An alanine on an exposed loop of riboflavin kinase from Halobacteria offers a binder both a backbone for hydrogen bonding and a small nonpolar side chain for packing. Around it lie valine-bearing strands and a largely polar helical surface. The binder studied here is a helical miniprotein of 80 residues. All structures and binding effects described are computed, not measured.

Target sequence: MQETSAGVDAAEVAALKEIALSGGVDGERKVSCAALGDRLDASSQTASRRLQRLESAGLIEREVVADGQWISLTADGKARLRGEYADYRRLFEDDAALALAGAVTAGAGEGRHYISLSGYKRQFEERLGYEPYPGTLNVDLDEESTRNRSELAAVEGVRIDEWEDEERTYGAATCYPARVEADAGSVEPVHVIVPDRTHHDEDQIELIAPEMLRDELGLADGDEIVVEIEDA

Starting binder sequence: MKPTEEEVDKVLENDFKPDFLLYVAEKLEEYIDPDNEDDLRLLAKAYLLYGQGNDKPEDFIEEALQFLIEEEREYFEEER

Folding the sequences together gives this model.
């Protein structure tokens, strides 16, 4: 058995890309090693070797006959290119650098109380530019968004400092600018509020906004929304 | 009866015959180095002699192998 022990490298991925560009990701197309080599700035022999490696890695299927070489991408080949696309999307489309999707849920209610406290309200007005509606919208994140929530740490957020009153000290938090999208439309400004000492790796986020988001977007428990985090 | 160098050139300059031959070379890697121009020309000679009736490279592989073996035997028998 003559399988390469190494996976494909950048040269094979470039060949896979050129194959897909010549005929799309679905179906068969006719490929010559000479034409592929020209697009890759390589010889026909090098192109042939790259096709062999792609086939051995399970990224393409090919049929060679007297008057042509017919190539299609496998499911794995398509997935490999989708992975490249995801990397480029992250590099170039970072205005919505993080999107968190989930369903509206009834929260515990305690967020409503602390959003209304004067030490927080003063800082919200000064630093976010608005007085929030007294309450939070709670969102249960889907599984992918729960995994991606930790990426908030890379976003520059608006700091809310700890403060105290006669009875206790209230913790600091960070507010991340965002936009909410739902079936009825979108709303901004919105912020995801994350307290310093709670909810690491949790599957829930809390939103504040100047308006009552449930009313603005016609939301009920279980309705799905997307929260797009903005880079400042 | 030997294929001419001009006939070999035409095979190797064809739009898709090189692809056909390179596929055969992959299956015969113990006898053919596709990066070696002389080896590819030898395979093109085998094609001109025995392969033009074959629609699929699989049907040519055994004839190509026999040709390559005979060329190798001729080389060693020059030592007498």
């Amino acid at each position: 058995m003559q399988e390469t022990s190494a996976g494909v490298d950048a040269a094979e991925v470039a060949a896979l890309k050129e194959i897909a560009l010549s005929g799309g990701v679905d179906g068969e197309r006719k490929v010559s090693c000479a034409a592929l080599g020209d697009r890759l700035d390589a010889s026909s022999q090098t192109a042939s070797r790259r096709l062999q490696r792609l086939e051995s890695a399970g990224l393409i299927e090919r049929e060679v006959v007297a008057d042509g070489q017919w190539i299609s991408l496998t499911a794995d080949g398509k997935a490999r290119l989708r992975g490249e696309y995801a990397d480029y999307r992250r590099l170039f489309e970072d205005d919505a650098a993080l999107a968190l999707a989930g369903a509206v849920t009834a929260g515990a209610g305690e967020g409503r109380h602390y959003i209304s406290l004067s030490g927080y309200k003063r800082q919200f007005e000064e630093r976010l530019g608005y007085e929030p509606y007294p309450g939070t919208l709670n969102v249960d994140l889907d599984e992918e968004s729960t995994r991606n929530r930790s990426e908030l740490a890379a976003v520059e957020g608006v700091r809310i400092d700890e403060w105290e009153d006669e009875e206790r000290t209230y913790g600091a938090a960070t507010c991340y600018p965002a936009r909410v999208e739902a079936d009825a439309g979108s709303v901004e400004p919105v912020h995801v509020i994350v307290p310093d000492r709670t909810h690491h790796d949790e599957d829930q986020i809390e939103l504040i906004a100047p308006e009552m988001l449930r009313d603005e977007l016609g939301l009920a428990d279980g309705d799905e929304i997307v929260v797009e985090i903005e880079d400042a | 009866m030997k294929p001419t160098e001009e006939e070999v050139d035409k095979v190797l300059e064809n739009d898709f015959k090189p692809d056909f031959l390179l596929y055969v070379a992959e299956k015969l890697e113990e006898y053919i180095d596709p990066d070696n121009e002389d080896d590819l020309r030898l395979l093109a000679k085998a094609y001109l002699l025995y392969g033009q009736g074959n629609d699929k490279p699989e049907d040519f592989i055994e004839e190509a192998l026999q040709f390559l073996i005979e060329e190798e035997r001729e080389y060693f028998e020059e030592e007498r």

The binder's second helix supplies most of the interface, while its loop residue Asp55 pairs backbone to backbone with that alanine, target Ala66. Each candidate makes one or more swaps in the incumbent, the best design so far.

## Candidate 1: Pro57Ala

Binder Pro57, in the fourth helix, rests against target Val64. With alanine in its place, the design is far less likely to bind, by the model. No reliable pose emerges, so new contacts cannot be assigned. The proline ring may provide both a nonpolar contact and a stiff backbone near the Asp55 loop.

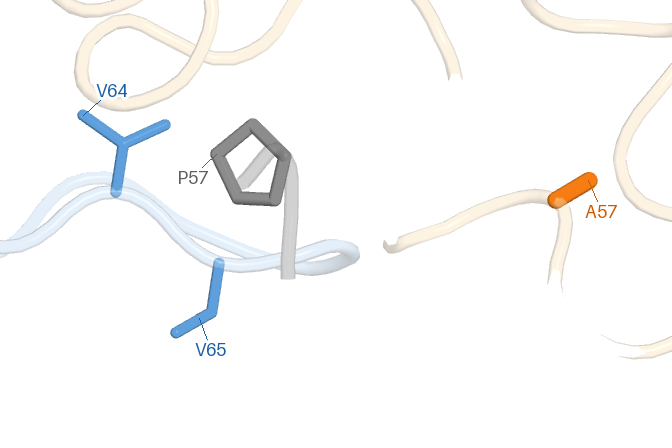
Pro57Ala is laid onto the earlier pose near target Val64 and Val65, with the old side chain gray, the new one orange and target residues blue. Each close-up shows one of several predicted models, with close polar atoms joined by dashes; a bond that most other predictions lack is treated as absent in the text.

## Candidate 2: Asp19Glu/Glu29Lys

Binder Asp19 sits against target Ser32 and Cys33 and hydrogen-bonds to the Cys33 backbone and to Gln69; binder Glu29 makes no lasting contact. The predicted effect of swapping both is strongly negative, and the binder cannot be placed with confidence. Glutamate may be too long for those hydrogen bonds, though the charge reversal could also contribute.

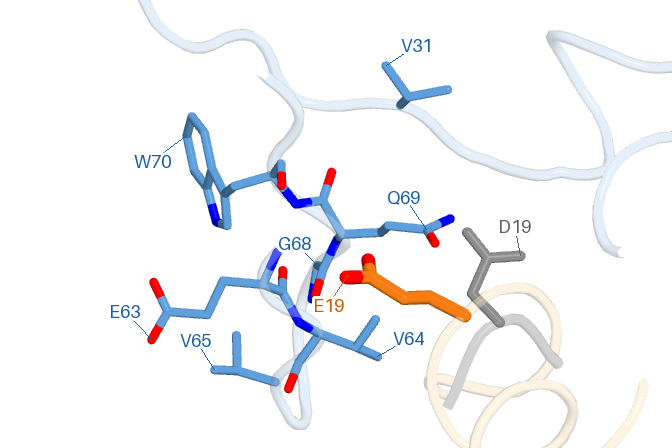
Asp19Glu is overlaid on the earlier pose, with target residues including Val31, Val64 and Gln69.

## Candidate 3: Asp19Leu

Here the same hydrogen-bonding aspartate alone becomes leucine. Binding is much less likely by the model, which settles on no dependable arrangement. Leucine branches like aspartate but its side chain cannot accept hydrogen bonds, suggesting that this position needs polarity.

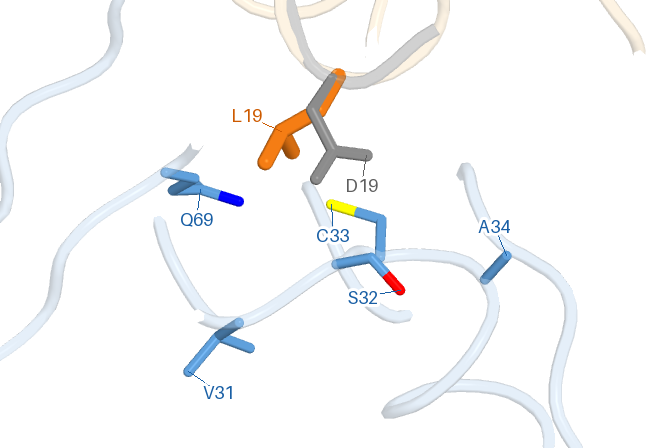
Asp19Leu is set on the earlier pose beside target Ser32, Cys33 and Gln69.

## Candidate 4: Glu26Tyr/Asp35Ala

Binder Glu26 touches target Gln52 and forms a salt bridge with Arg62, while binder Asp35 pairs with target Arg49. Replacing both acids has a large negative predicted effect and leaves the pose uncertain. Lost charge pairing with the arginines is a plausible cause, but neither swap can be blamed separately.

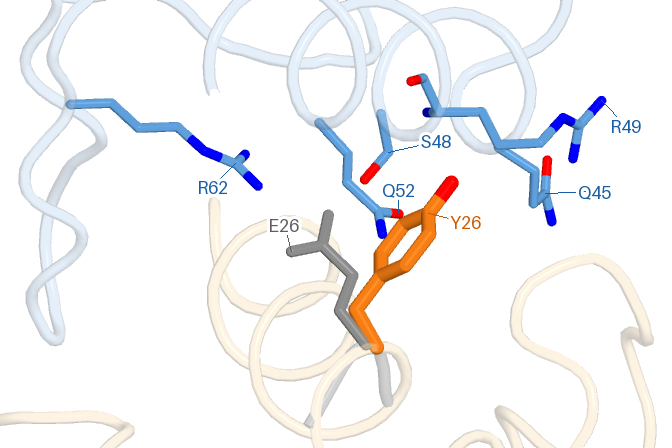
Glu26Tyr is superposed on the earlier pose near target Arg49, Gln52 and Arg62.

## Candidate 5: Pro34Tyr

Tyrosine replaces binder Pro34, a loop residue that only grazes target Gln45. The model rates this candidate far less likely to bind and finds no convincing pose. So faint a contact does not explain the loss; perhaps proline shapes the loop that presents binder Asp35.

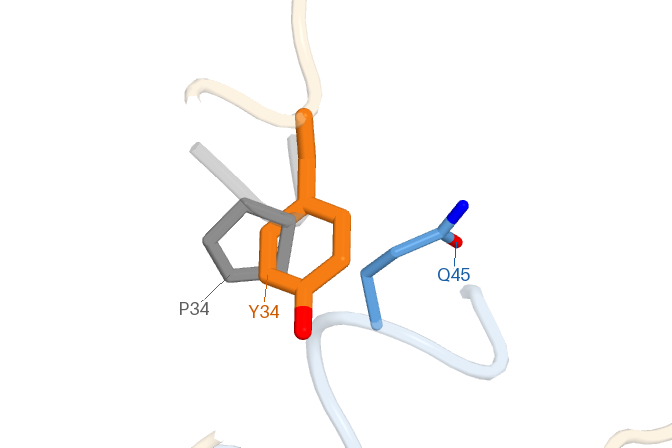
Pro34Tyr is laid onto the earlier pose next to target Gln45.

## Candidate 6: Pro34Leu/Lys56Tyr

Both swaps involve marginal contacts: binder Pro34 with target Gln45, and binder Lys56 with target Glu63 and Val65. The predicted effect is sharply negative, again without a trustworthy pose. This fits a structural role for the proline, although the lysine swap may share responsibility.

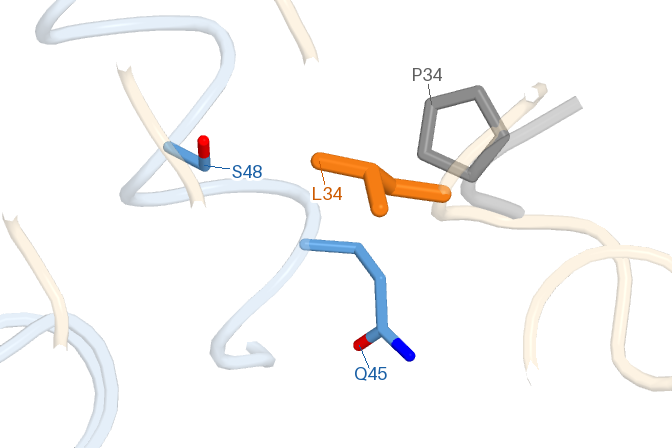
Pro34Leu is overlaid on the earlier pose by target Gln45 and Ser48.

## Candidate 7: Asp55Met

Binder Asp55, whose backbone hydrogen-bonds to that of target Ala66, becomes methionine. The candidate is more likely to bind, by the model, and becomes the incumbent.

The backbone bond persists, and the changes appear elsewhere. Binder Tyr47 now meets target Ala66, and binder Gly53 pairs with the backbone of target Asp67. Binder Lys17 trades its hydrogen bond to Ala66 for a salt bridge with Asp67, while binder Asp19 loses its bond to target Gln69. The swap may let the binder's loop settle more closely against the target's.

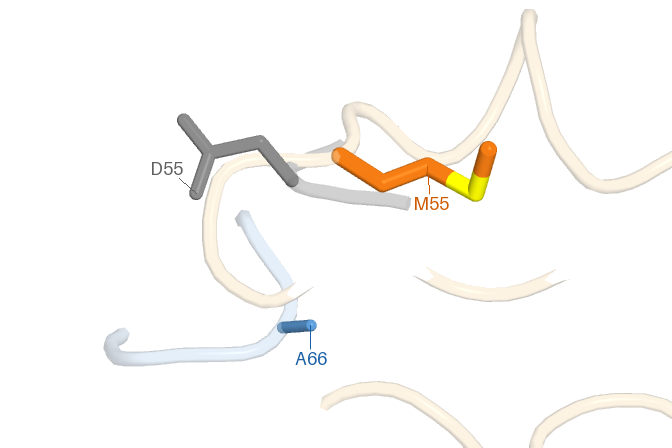
Asp55Met is shown with target Ala66.

## Candidate 8: Glu26His

In the Met55 incumbent, binder Glu26 lies against target Gln52. Histidine leaves the predicted likelihood of binding about the same and is not carried forward. It hydrogen-bonds to target Ser48 and contacts Arg49 and Gln52, which may compensate for giving up a negative charge near the arginines.

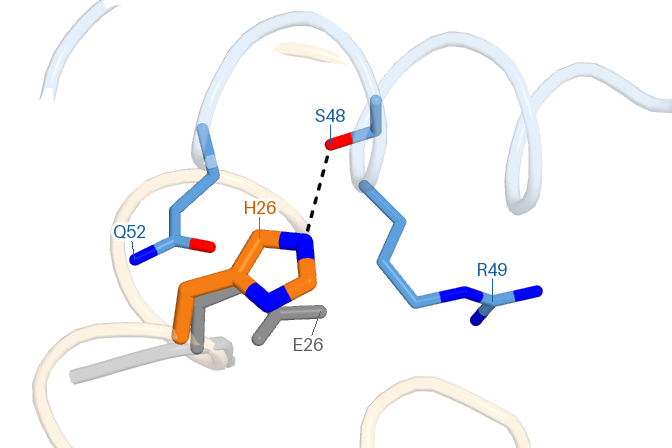
Glu26His appears among target Ser48, Arg49 and Gln52.

## Candidate 9: Asp35Ile/Tyr47Leu

Binder Asp35 now only brushes target Gln45 and Arg49, and binder Tyr47, in the third helix, leans on target Ala66. Together the swaps have a negative predicted effect.

Ile35 has no steady partner, and Leu47 scarcely reaches Ala66. Binder Phe16 loses target Asp67 and Gly68, and binder Leu22 loses target Gln45, although binder Asp15 and Asp19 gain hydrogen bonds to target Ser32 and Gln69, respectively. Poorer coverage of the target loop may outweigh those gains.

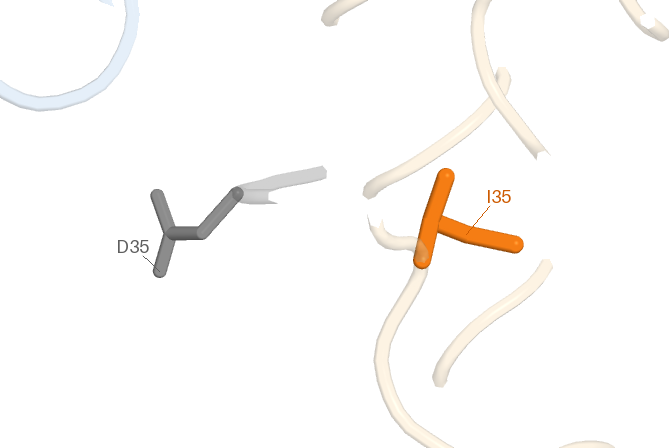
Asp35Ile is shown with the old binder laid onto the new pose and no target residue close enough to draw.

## Candidate 10: Leu22Phe/Leu40Val

Binder Leu22 fits against target Gln45 and Ser48, while binder Leu40 just reaches Gln45. By the model, the pair of swaps makes binding less likely. Phe22 keeps the leucine's partners and adds target Ser44, but Val40 falls out of contact, and the salt bridge from binder Lys17 to target Asp67 disappears. The bulkier ring might shift the binder, or the shorter valine might loosen its packing.

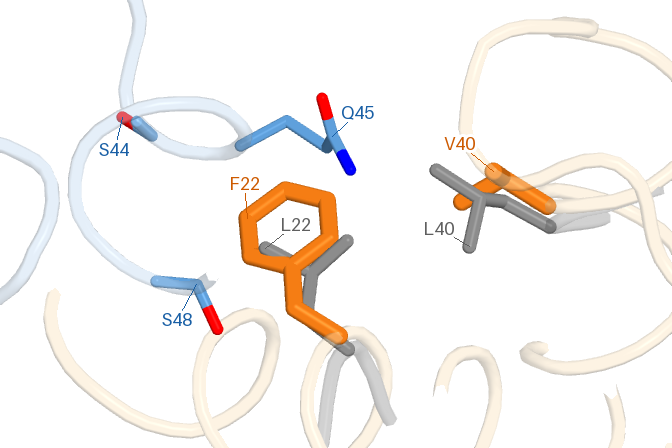
Leu22Phe/Leu40Val is drawn with target Ser44, Gln45 and Ser48.

## Candidate 11: Asp19Asn/Asp35Thr

Binder Asp19 contacts target Ser32 and Cys33, bonding to the latter's backbone, and binder Asp35 skims target Gln45 and Arg49. The predicted effect of neutralizing both is negative. Asn19 still touches Cys33 but loses Ser32 and the hydrogen bond; Thr35 only grazes Arg49. An amide may be a poorer partner for this backbone than a carboxylate, though the swaps are not separated.

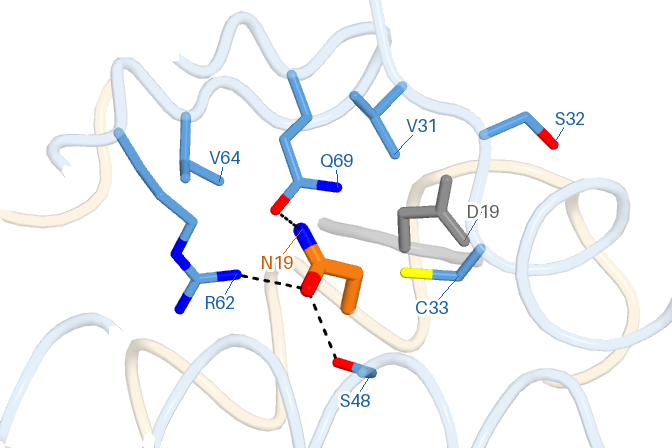
Asn19 from the Asp19Asn swap is shown with target residues including Ser32, Cys33 and Gln69.

## Candidate 12: Pro18Leu/Met55Glu

Binder Pro18, in the second helix, has no stable target contact, and binder Met55 holds the backbone bond to target Ala66. This candidate is far more likely to bind, by the model, and both swaps pass into the new incumbent.

Leu18 lightly touches target Ser44. Binder Glu55 keeps the backbone bond, despite lying near the like charge of target Asp67. The backbone of binder Pro34 gains a hydrogen bond to target Gln45, while binder Phe16, Lys17 and Phe20 lose their links to target Ser32, Asp67 and Val65, respectively. These contacts do not explain so large a gain. Removing proline may regularize the helix, but neither swap is tested alone.

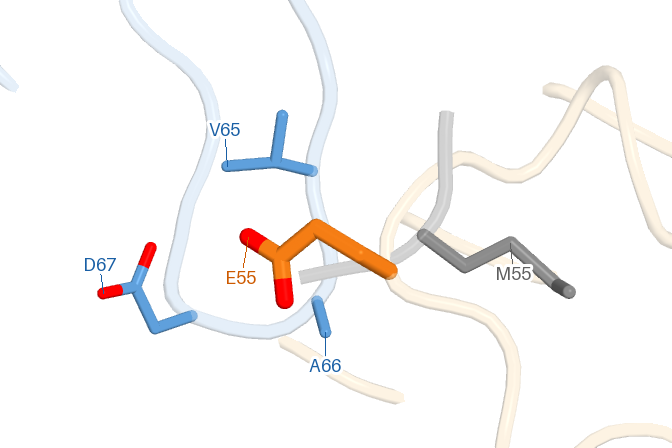
Met55Glu is shown beside target Val65, Ala66 and Asp67.

## Candidate 13: Asp19Glu

Binder Asp19, still against target Ser32 and bonded to the Cys33 backbone, grows by one methylene group, now without a second swap. The predicted effect is large and negative. Glutamate makes the same contacts, so they offer no explanation. Keeping that bond with a longer side chain may strain the residue or displace its helix.

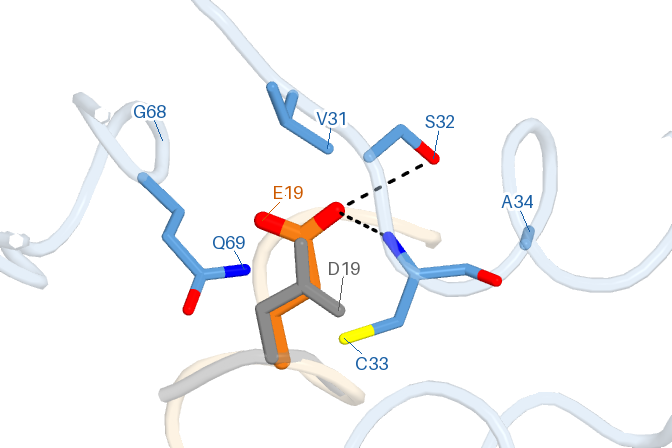
Asp19Glu appears with nearby target residues, including Ser32, Cys33 and Ala34.

## Candidate 14: Phe16Tyr

Binder Phe16 lies across target Lys30, Asp67 and Gly68. Adding a hydroxyl to its ring is essentially neutral in the prediction, and the incumbent keeps phenylalanine. Tyrosine touches the same residues, which suggests that the shared aromatic ring does the work.

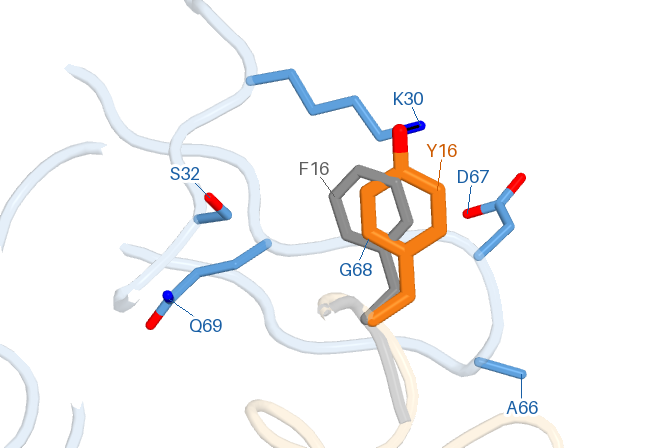
Phe16Tyr is drawn among target residues including Lys30, Asp67 and Gly68.

## Candidate 15: Phe20Leu/Pro57Trp

Binder Phe20 covers target Ala66, and binder Pro57 meets target Val64. With both replaced, the model finds binding much less likely. Leu20 reaches Val64 and Ala66, and Trp57 still contacts Val64, so no partner is lost at either position. As with alanine at 57, the missing proline geometry may matter, as may the loss of the ring at 20.

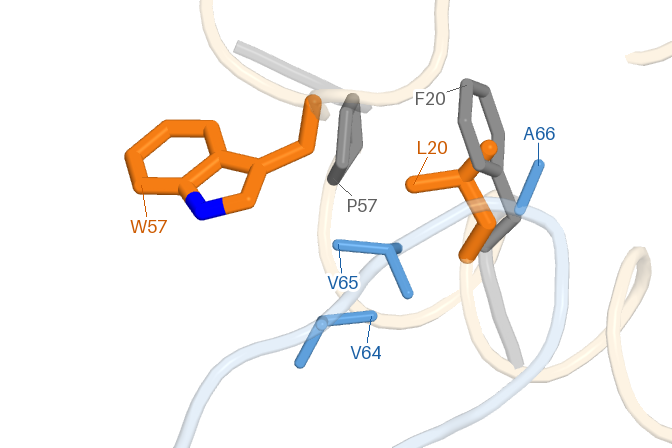
Phe20Leu/Pro57Trp is shown against target Val64, Val65 and Ala66.

## Candidate 16: Leu22Thr/Pro34His

Binder Leu22 spans target Ser44, Gln45 and Ser48, and the backbone of binder Pro34 bonds to Gln45. A strongly negative predicted effect follows these swaps. Thr22 retains only a faint contact with Ser48, and His34 loses the hydrogen bond, merely skimming that target helix. Reduced packing and an altered loop probably both contribute.

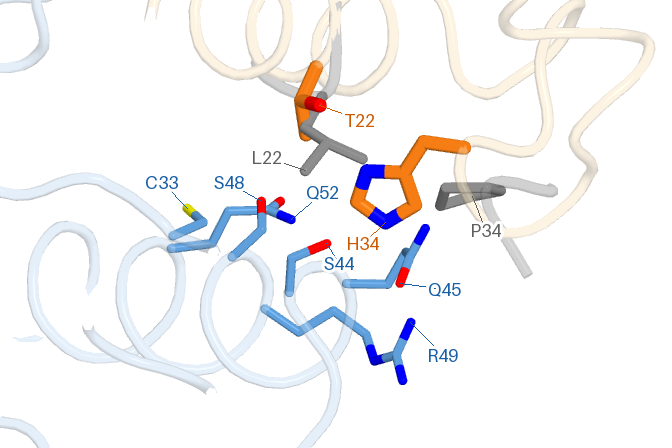
Leu22Thr/Pro34His appears with target residues including Ser44, Gln45, Ser48 and Arg49.

## Candidate 17: Phe20Ile

Binder Phe20, resting on target Ala66, becomes isoleucine. The design is less likely to bind, by the model, so the incumbent stands. Ile20 makes only glancing contact with target Val64, Val65 and Ala66. Target Cys33 now packs with binder Leu22 instead of Asp19, and binder Glu55 is no longer close to target Asp67. A smaller aliphatic side chain seems a poor substitute for the flat ring.

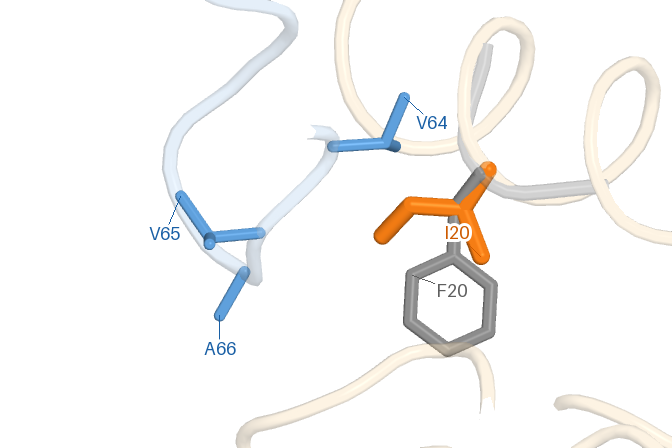
Phe20Ile is drawn near target Val64, Val65 and Ala66.

## What the target asks of a binder

The best design is candidate 12, which differs from the start by Pro18Leu/Asp55Glu. By the model it is far more likely to bind than the starting design, and its interface is predicted with confidence.

Final binder sequence: MKPTEEEVDKVLENDFKLDFLLYVAEKLEEYIDPDNEDDLRLLAKAYLLYGQGNEKPEDFIEEALQFLIEEEREYFEEER

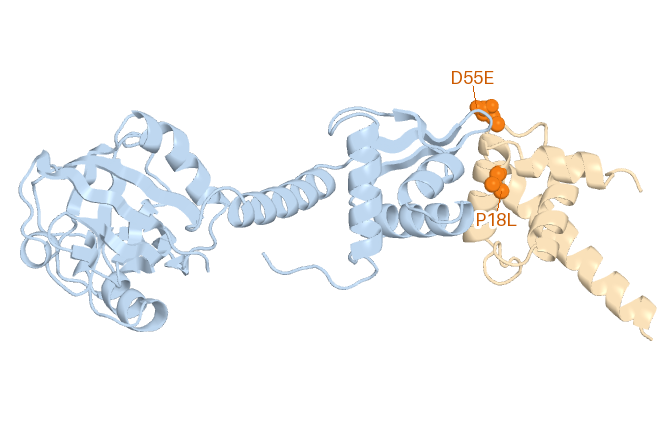
The final complex shows the target in pale blue and the binder in pale orange, with side chains that differ from the start as orange spheres.

The predictions favor an interface carried by the binder's second helix. Position 19 needs a short carboxylate at the backbone of target Cys33; every candidate with glutamate, leucine or asparagine there fares worse. Around it, they favor an aromatic ring at 16, phenylalanine at 20 over target Ala66, and leucine at 22 against the target helix. Binder Glu26 and Asp35 pair with target Arg62 and Arg49, although histidine serves about equally at 26.

Binder position 55 holds target Ala66 through its backbone and allows different side chains. Methionine is favored over aspartate, and glutamate together with leucine at 18 does best. The predictions argue against replacing binder Pro34 or Pro57, shrinking Phe20, or removing both arginine-facing acids at once.